# A Nanobody Against a DUF1798 Family Protein: Seventeen Positions of EvidenceThe target is a DUF1798 family protein from Bacillaceae, and the binder is a nanobody. Residues are numbered sequentially along each chain.

Target sequence: MDNHKQLRFLSLTKELRKLTKKMYDFVDIEMTKERYEERFFTEFKPFADEVHYKASEWKELAMEWVDYESPKYIYTMQITNLFDNITGMAITVCQPRARKKNVIETIKSIEYILQTIESQMHVSIEGAGTTCDRS

Starting binder sequence: EVQLVESGGGLVQPGGSLRLSCAASGFTISSYSMAWFRQAPGKEREFVAESYSPNLIIYGASVVGRFTMSRDDSKNTVYLQMNSLRAEDTAVYYCAARKFLAFSTKYEYWGQGTLVTVSS

Backbone model:
Amino acid sequence: MDNHKQLRFLSLTKELRKLTKKMYDFVDIEMTKERYEERFFTEFKPFADEVHYKASEWKELAMEWVDYESPKYIYTMQITNLFDNITGMAITVCQPRARKKNVIETIKSIEYILQTIESQMHVSIEGAGTTCDRS
Amino acid sequence: EVQLVESGGGLVQPGGSLRLSCAASGFTISSYSMAWFRQAPGKEREFVAESYSPNLIIYGASVVGRFTMSRDDSKNTVYLQMNSLRAEDTAVYYCAARKFLAFSTKYEYWGQGTLVTVSS
């Protein structure tokens, strides 16, 4: 996996972590049909679109990263599950009648997995860039 | 040549149902986000629903709970099941497609539309 792809993968992972944090803002809203209609085009649809767009590119790079780097305890199934969870949650948090407890647990799970992936990216980059370049 | 062709429109009574189809040719819908829009006479085009993938669909507030979008990637076709139809659902319904891999908030392909008339 070349350096440009690794940097893009890291950047997208950080962006997805920010988007996941933003999901808490939607969970706190008492969502009625009227509020959903009022905020659909200004907030909810753009948010769902952004998450899907960035998560789709992230998934392609994450699958390549798993294949080439063999990260510790991270497999293609976890990448697929994260993609399904984050894209599905981006819609669910905006909908009326979302069950808040289950939603919060899913958001926390997404945050944990993204943080774990990012921490292994930093270790791989630091090891390749700093310790092998002794002059 | 890329085409989206809607069908299944017609005249229906309030409370009735219709199923729209949109057949795609010239591209494979599996790598696209597929959407339905509608435009009533004298009104702006309104978002109805979008299928980012077969299991990931978002609905506009005016149709949520009444309309169900689906897609069959093996037939290169999307569907809109419209239930509990109301007079305000009268419009020309358009199928549209966009690809997320390039940054684009615009729909690249549009069908010519199919007319749905809900009349008592």

No measured affinity supports anything below: the structures and the binding outcomes alike are computed predictions.

## 1. Ile58 and Phe103

The first candidate carries two replacements, I58W in CDR2 and F103I in CDR3. The predicted binding outcome for the pair, with the starting design as the point of comparison, is a large loss, so the starting design remains the current lead.

In the lead, the binder's Ile58 packs against the target's Phe40, Lys45 and Ile91, while Phe103 packs on Tyr53. Trp58 reaches more of the target, adding Phe44, Ala48 and Cys94 and a hydrogen bond to Tyr36. Ile103, however, makes no steady contact, and the binder's Tyr52 loses its packing on Ala48. The wider contact of Trp58 does not explain the loss; its bulk may disturb its neighbors, but the two replacements cannot be separated.

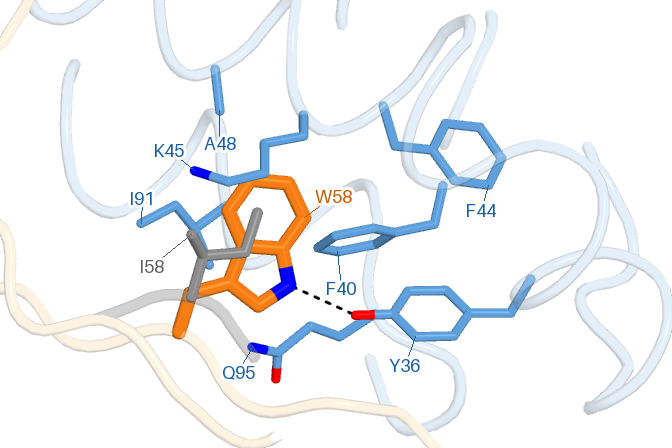
Close-up of I58W, with the old side chain gray, the new one orange and the target's Tyr36, Phe40, Phe44, Lys45, Ala48, Ile91 and Gln95 blue. Throughout, dashed lines are the polar contacts of just the one model drawn; only those that persist from model to model count as bonds in the text.

## 2. Leu101

The next candidate makes one replacement in CDR3, L101R. The L101R variant is predicted to gain affinity for the target, and it becomes the current lead.

Leu101 lies at the margin of the interface, with only slight contact to the target's Tyr53 and Glu60. Arg101 forms a salt bridge with Glu60 in the model. The likely reason for the gain is charge: a positive side chain suits an acidic neighbor better than a greasy one does.

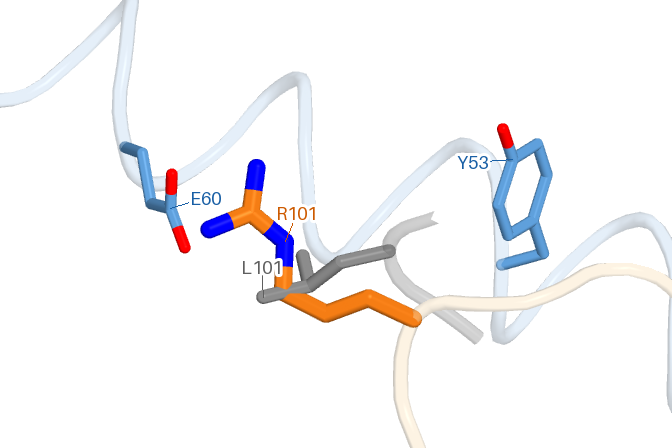
Close-up of L101R with the target's Tyr53 and Glu60.

## 3. Phe100 and Phe103

Two CDR3 replacements arrive together, F100L and F103P. Benchmarked against the current lead, the double variant is predicted to rank higher for binding, and both replacements are carried forward.

In the lead, the binder's Phe100 packs on the target's His52 and Ser56, and Phe103 packs on Glu50 and Tyr53. Leu100 instead packs on Asp49, His52 and Tyr53, while Pro103 keeps only Tyr53. Both new side chains are smaller yet still apolar, which may let the loop keep its contact with less bulk. Which of the two matters more remains unknown.

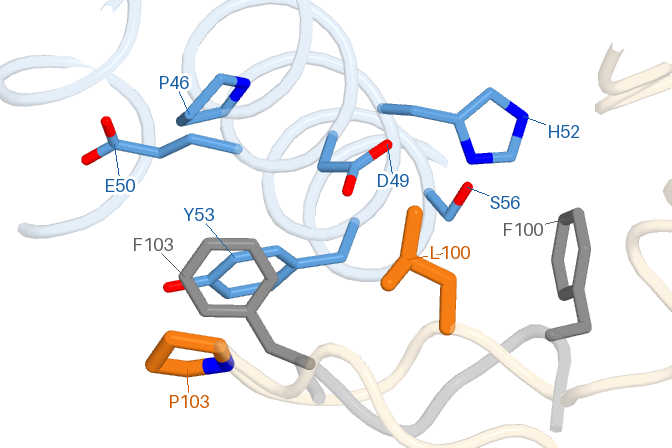
Close-up of F100L and F103P with the target's Pro46, Asp49, Glu50, His52, Tyr53 and Ser56.

## 4. Tyr52 to arginine

This candidate changes the center of CDR2 with Y52R. For mutant Y52R, target binding is predicted to be greatly diminished, and the current lead stands.

The binder's Tyr52 is among the best-connected residues in the interface. It hydrogen-bonds to the target's Lys45 and Asp49 and packs on Ala48, Asp49, His52 and Ile91. With arginine, the model no longer places the complex reliably, so no new contacts can be described. Arginine is long and polar but lacks an aromatic ring, which may be part of what this site needs.

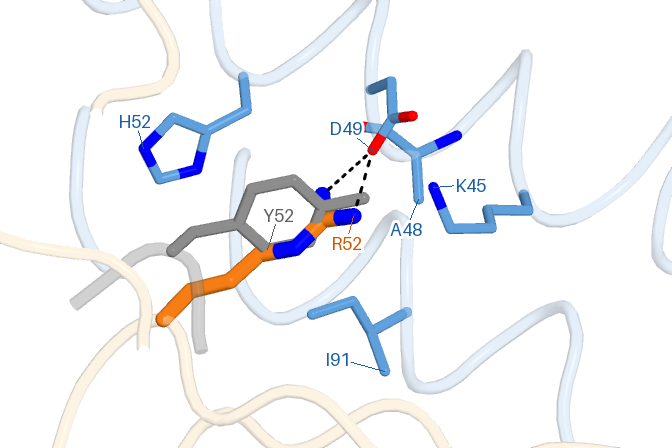
Close-up of Y52R with the target's Lys45, Ala48, Asp49, His52 and Ile91.

## 5. Tyr52 to alanine

The same position is now cut back with Y52A. The predicted binding outcome for Y52A, with the current lead as the point of comparison, is a large loss, and the replacement is not kept.

Alanine has neither the ring that packs on Ala48, Asp49, His52 and Ile91 nor a polar group to replace the hydrogen bonds to Lys45 and Asp49. Again the modelled complex has no dependable arrangement. The simplest inference is that too much of the side chain has been removed.

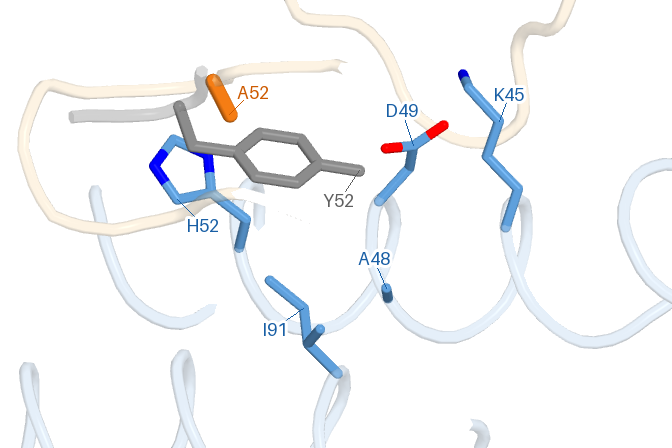
Close-up of Y52A with the target's Lys45, Ala48, Asp49, His52 and Ile91.

## 6. Leu56

The replacement here is L56S, also in CDR2. The L56S variant is predicted to gain affinity for the target, and Ser56 enters the current lead.

Leu56 packs on the target's Thr87 and Ile91. Ser56 gives up both and turns to His52, packing on it and forming a hydrogen bond. A small polar side chain probably suits the polar histidine, and here that exchange appears to be worth more than the apolar contact it replaces.

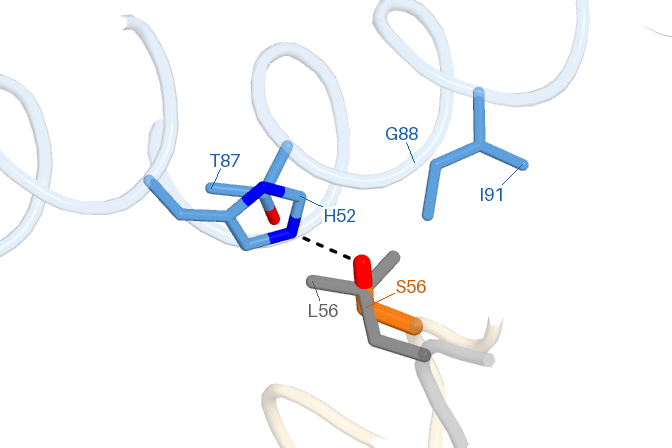
Close-up of L56S with the target's His52, Thr87, Gly88 and Ile91.

## 7. Ala102 to serine

Attention returns to CDR3 with A102S. Benchmarked against the current lead, the A102S variant is predicted to rank equally for binding, and the lead keeps its alanine.

Ala102 has only light contact with the target's Tyr53, and Ser102 has the same. Elsewhere, the binder's Val64 no longer packs on Tyr36, and Arg86 no longer sits near the like-charged Lys33. A side chain with so little contact probably has little influence, at least when the change is this small.

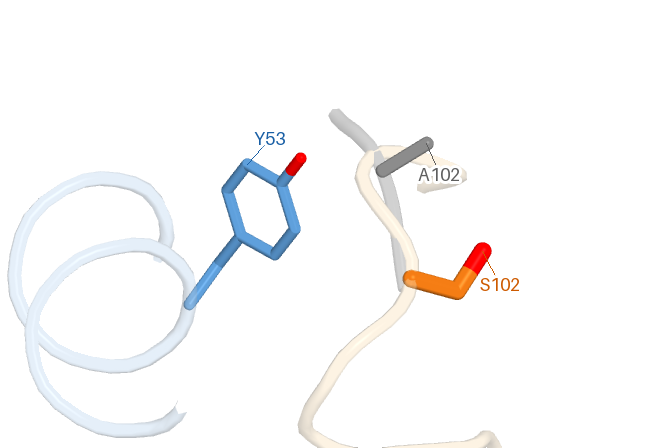
Close-up of A102S with the target's Tyr53.

## 8. Tyr59 and Tyr107

This candidate combines Y59M in CDR2 with Y107W in CDR3. For the Y59M and Y107W double mutant, target binding is predicted to be preserved, and the current lead is left unchanged.

The binder's residue 59 meets the target through its backbone, which hydrogen-bonds to Tyr36. That bond survives with methionine. Tyr107 only grazes Lys45, and Trp107 loses even that. The result fits a position 59 whose main contribution does not depend on its side chain, although a pair of changes could hide opposing effects.

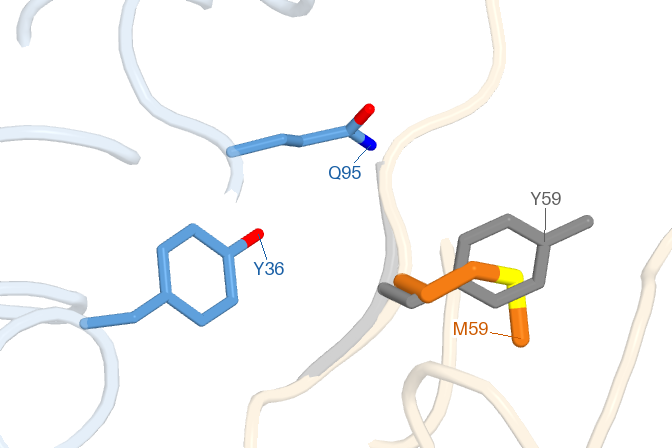
Close-up of Y59M with the target's Tyr36 and Gln95.

## 9. Glu50 and Ala102

Two replacements are tried together, E50N in CDR2 and A102V in CDR3. The predicted binding outcome for the pair, with the current lead as the point of comparison, is a loss, and neither is adopted.

The binder's Glu50 forms a salt bridge with the target's Lys45, despite lying close to the like-charged Asp49. Asn50 makes no steady contact, and Tyr52 also loses its hydrogen bond to Lys45. Val102 touches Tyr53 as lightly as alanine does. Losing the negative charge opposite Lys45 is a plausible cause, but A102V is not tested alone.

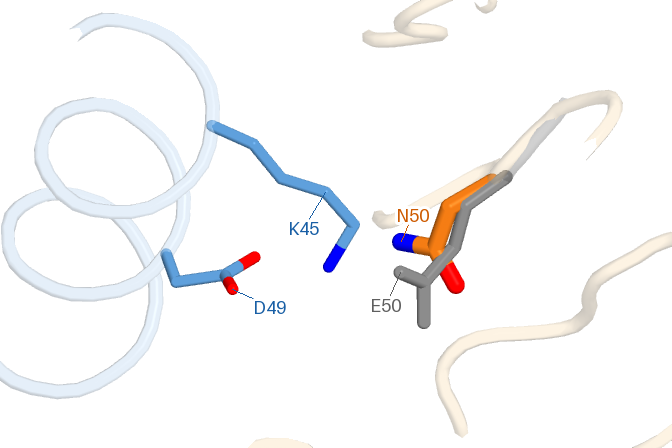
Close-up of E50N with the target's Lys45 and Asp49.

## 10. Ala102 to threonine

Position 102 is changed by itself with A102T. The A102T variant is predicted to keep the affinity of the current lead, which therefore stays as it is.

Thr102, like Ala102, makes only marginal contact with the target's Tyr53, and no other contact is seen to change. As with serine, a slightly larger polar side chain seems to find nothing new to hold at this edge of the interface.

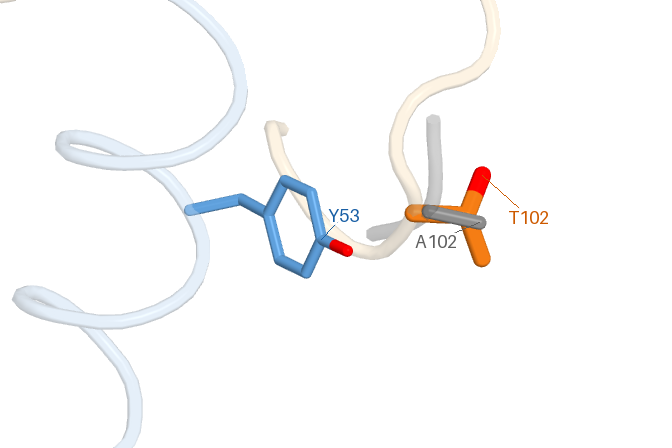
Close-up of A102T with the target's Tyr53.

## 11. Glu50 to tyrosine

A single CDR2 replacement follows, E50Y. Benchmarked against the current lead, the E50Y variant is predicted to rank far lower for binding, and Glu50 is retained.

Tyrosine cannot supply the negative charge that pairs with the target's Lys45, and it brings a bulky ring to the same spot. The model finds no trustworthy placement for this complex, so its contacts cannot be read. The loss of charge is the likely common thread with asparagine at this position.

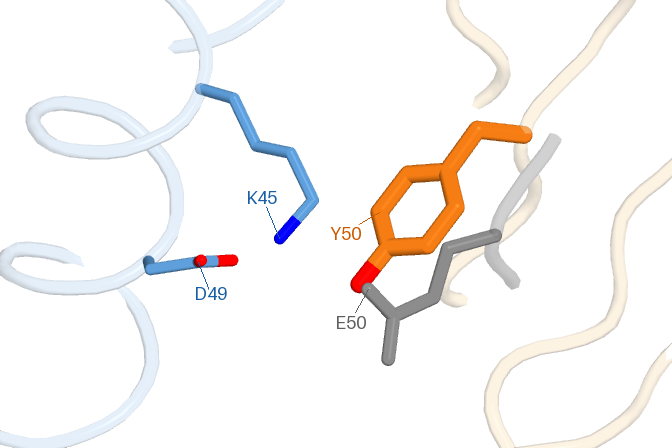
Close-up of E50Y with the target's Lys45 and Asp49.

## 12. Tyr52 to threonine

The central CDR2 tyrosine is changed once more, by Y52T. For mutant Y52T, target binding is predicted to be greatly diminished, and Tyr52 stays in the current lead.

Thr52 packs on the target's His52 alone. The hydrogen bonds to Lys45 and Asp49 disappear, as does the packing on Ala48, Asp49 and Ile91. Nearby, the binder's Ser56 exchanges its hydrogen bond to His52 for one to Thr87, and Val64 loses Tyr36. Threonine keeps a hydroxyl group but is probably too small to cover the same surface.

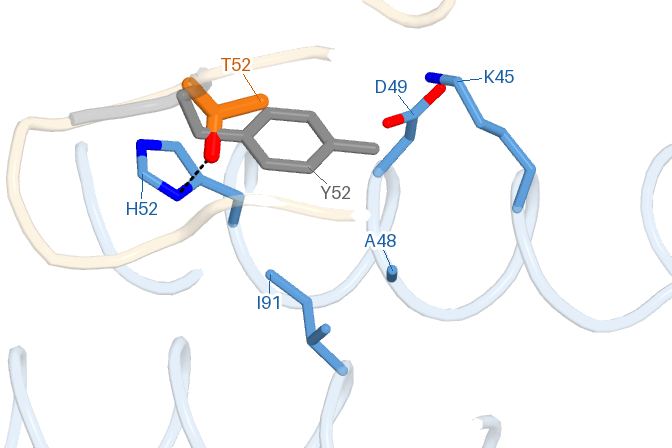
Close-up of Y52T with the target's Lys45, Ala48, Asp49, His52 and Ile91.

## 13. Ile57 and Ile58

Two neighboring CDR2 residues change together, I57F and I58Y. The predicted binding outcome for the pair, with the current lead as the point of comparison, is a large loss, and both isoleucines remain.

Phe57 lightly touches the target's Ile91, while Ile57 also grazes Gln95. Tyr58 keeps the packing on Phe40, Lys45 and Ile91, adds Ala48 and gains a hydrogen bond to Tyr36. Val64 loses its packing on Tyr36, and Arg86 moves away from Lys33. These contacts do not account for so large a loss; added aromatic bulk is a possible cause, but neither replacement is isolated.

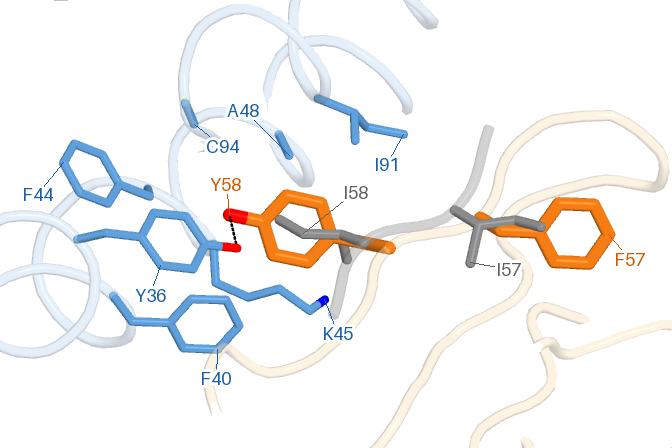
Close-up of I58Y and I57F with the target's Tyr36, Phe40, Phe44, Lys45, Ala48, Ile91 and Cys94.

## 14. Tyr59 to valine

Position 59 is now changed alone, with Y59V. The Y59V variant is predicted to keep the affinity of the current lead, and the tyrosine is left in place.

Val59 retains the backbone hydrogen bond to the target's Tyr36. The only other difference is that the binder's Arg86 no longer sits close to Lys33. Since the bond at position 59 does not come from the side chain, a smaller apolar residue can probably stand in for tyrosine.

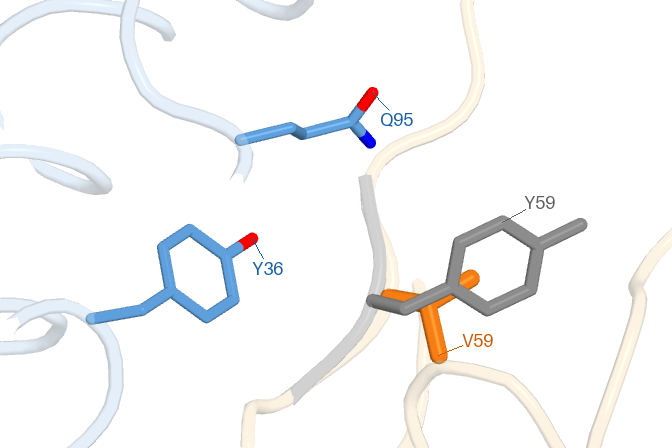
Close-up of Y59V with the target's Tyr36 and Gln95.

## 15. Tyr52 and Ser56

This candidate joins Y52I and S56Q in CDR2. Benchmarked against the current lead, the double variant is predicted to rank far lower for binding, and neither replacement is accepted.

Ile52 still packs on the target's His52 and Ile91 but loses Ala48, Asp49 and both hydrogen bonds. Gln56 leaves His52, packs on Thr87 and Gly88, and hydrogen-bonds to the backbone of Asp84. Val64 again loses Tyr36. Isoleucine is apolar but cannot hydrogen-bond through its side chain, a likely weakness here; the share due to S56Q is unknown.

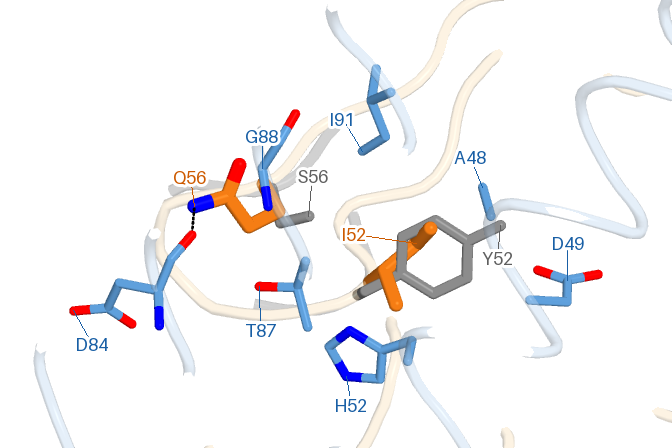
Close-up of Y52I and S56Q with the target's Ala48, Asp49, His52, Asp84, Thr87, Gly88 and Ile91.

## 16. Ile58 to alanine

Position 58 is tested by itself with I58A. For mutant I58A, target binding is predicted to be diminished, and Ile58 is kept.

Ala58 only brushes the target's Phe40, Lys45 and Ile91, where isoleucine packs firmly. The binder's Ser56 gains packing on Thr87 and a hydrogen bond to its backbone, but this does not make up the difference. The natural inference is that alanine is too small to fill the apolar site.

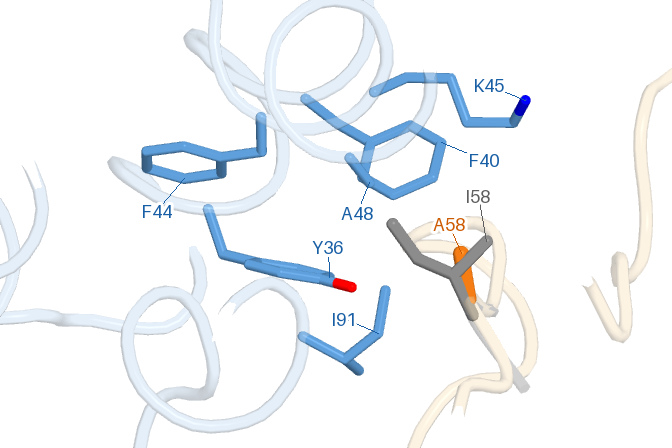
Close-up of I58A with the target's Tyr36, Phe40, Phe44, Lys45, Ala48 and Ile91.

## 17. Tyr59 to phenylalanine

The replacement is Y59F, which removes only the hydroxyl group of the tyrosine. The predicted binding outcome for Y59F, with the current lead as the point of comparison, is a wash, and the lead does not change.

Phe59 keeps the backbone hydrogen bond to the target's Tyr36, and no other contact shifts. The side chain's hydroxyl therefore appears to add little.

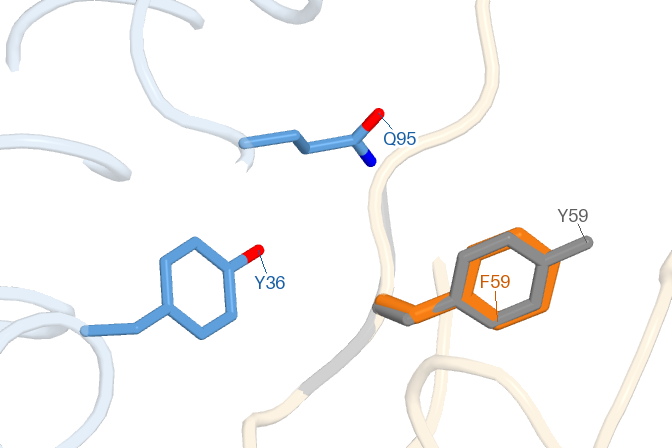
Close-up of Y59F with the target's Tyr36 and Gln95.

## The resulting design

The best design overall carries L56S, F100L, L101R and F103P, and is predicted to bind far better than the starting design. In its final model, Arg101 is seen making a backbone hydrogen bond to the target's Tyr53 rather than the earlier salt bridge with Glu60, so the charge explanation for that gain remains tentative.

Final binder sequence: EVQLVESGGGLVQPGGSLRLSCAASGFTISSYSMAWFRQAPGKEREFVAESYSPNSIIYGASVVGRFTMSRDDSKNTVYLQMNSLRAEDTAVYYCAARKLRAPSTKYEYWGQGTLVTVSS

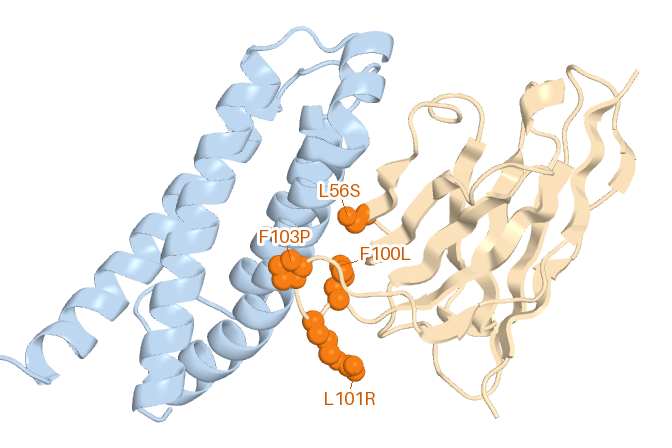
The whole final complex, with the target pale blue, the binder pale orange and the side chains that differ from the start shown as orange spheres.

## What this target wants from a binder

The predictions favor a CDR2 built around Tyr52. Arginine, alanine and threonine each bring a large predicted loss there, as does isoleucine alongside S56Q. The site seems to want an aromatic ring and polar reach together, serving the target's Lys45, Asp49 and His52 at once.

Beside it, position 50 favors a negative charge facing Lys45; tyrosine fares badly alone, and asparagine does so in company. Position 58 favors a mid-sized apolar side chain against Phe40, Lys45 and Ile91. Alanine is too little, and the large aromatics do poorly, though only in paired changes. Position 56 favors a small polar residue near His52 over leucine.

In CDR3, the predictions favor arginine at 101 and the combination of leucine at 100 with proline at 103, whose separate merits are unresolved. Positions 59 and 102 tolerate the modest changes tried alone, so they offer freedom rather than affinity.

The broader caution is that added contacts do not guarantee a better predicted binder: the larger side chains at position 58 touch more of the target, yet their candidates fall well behind.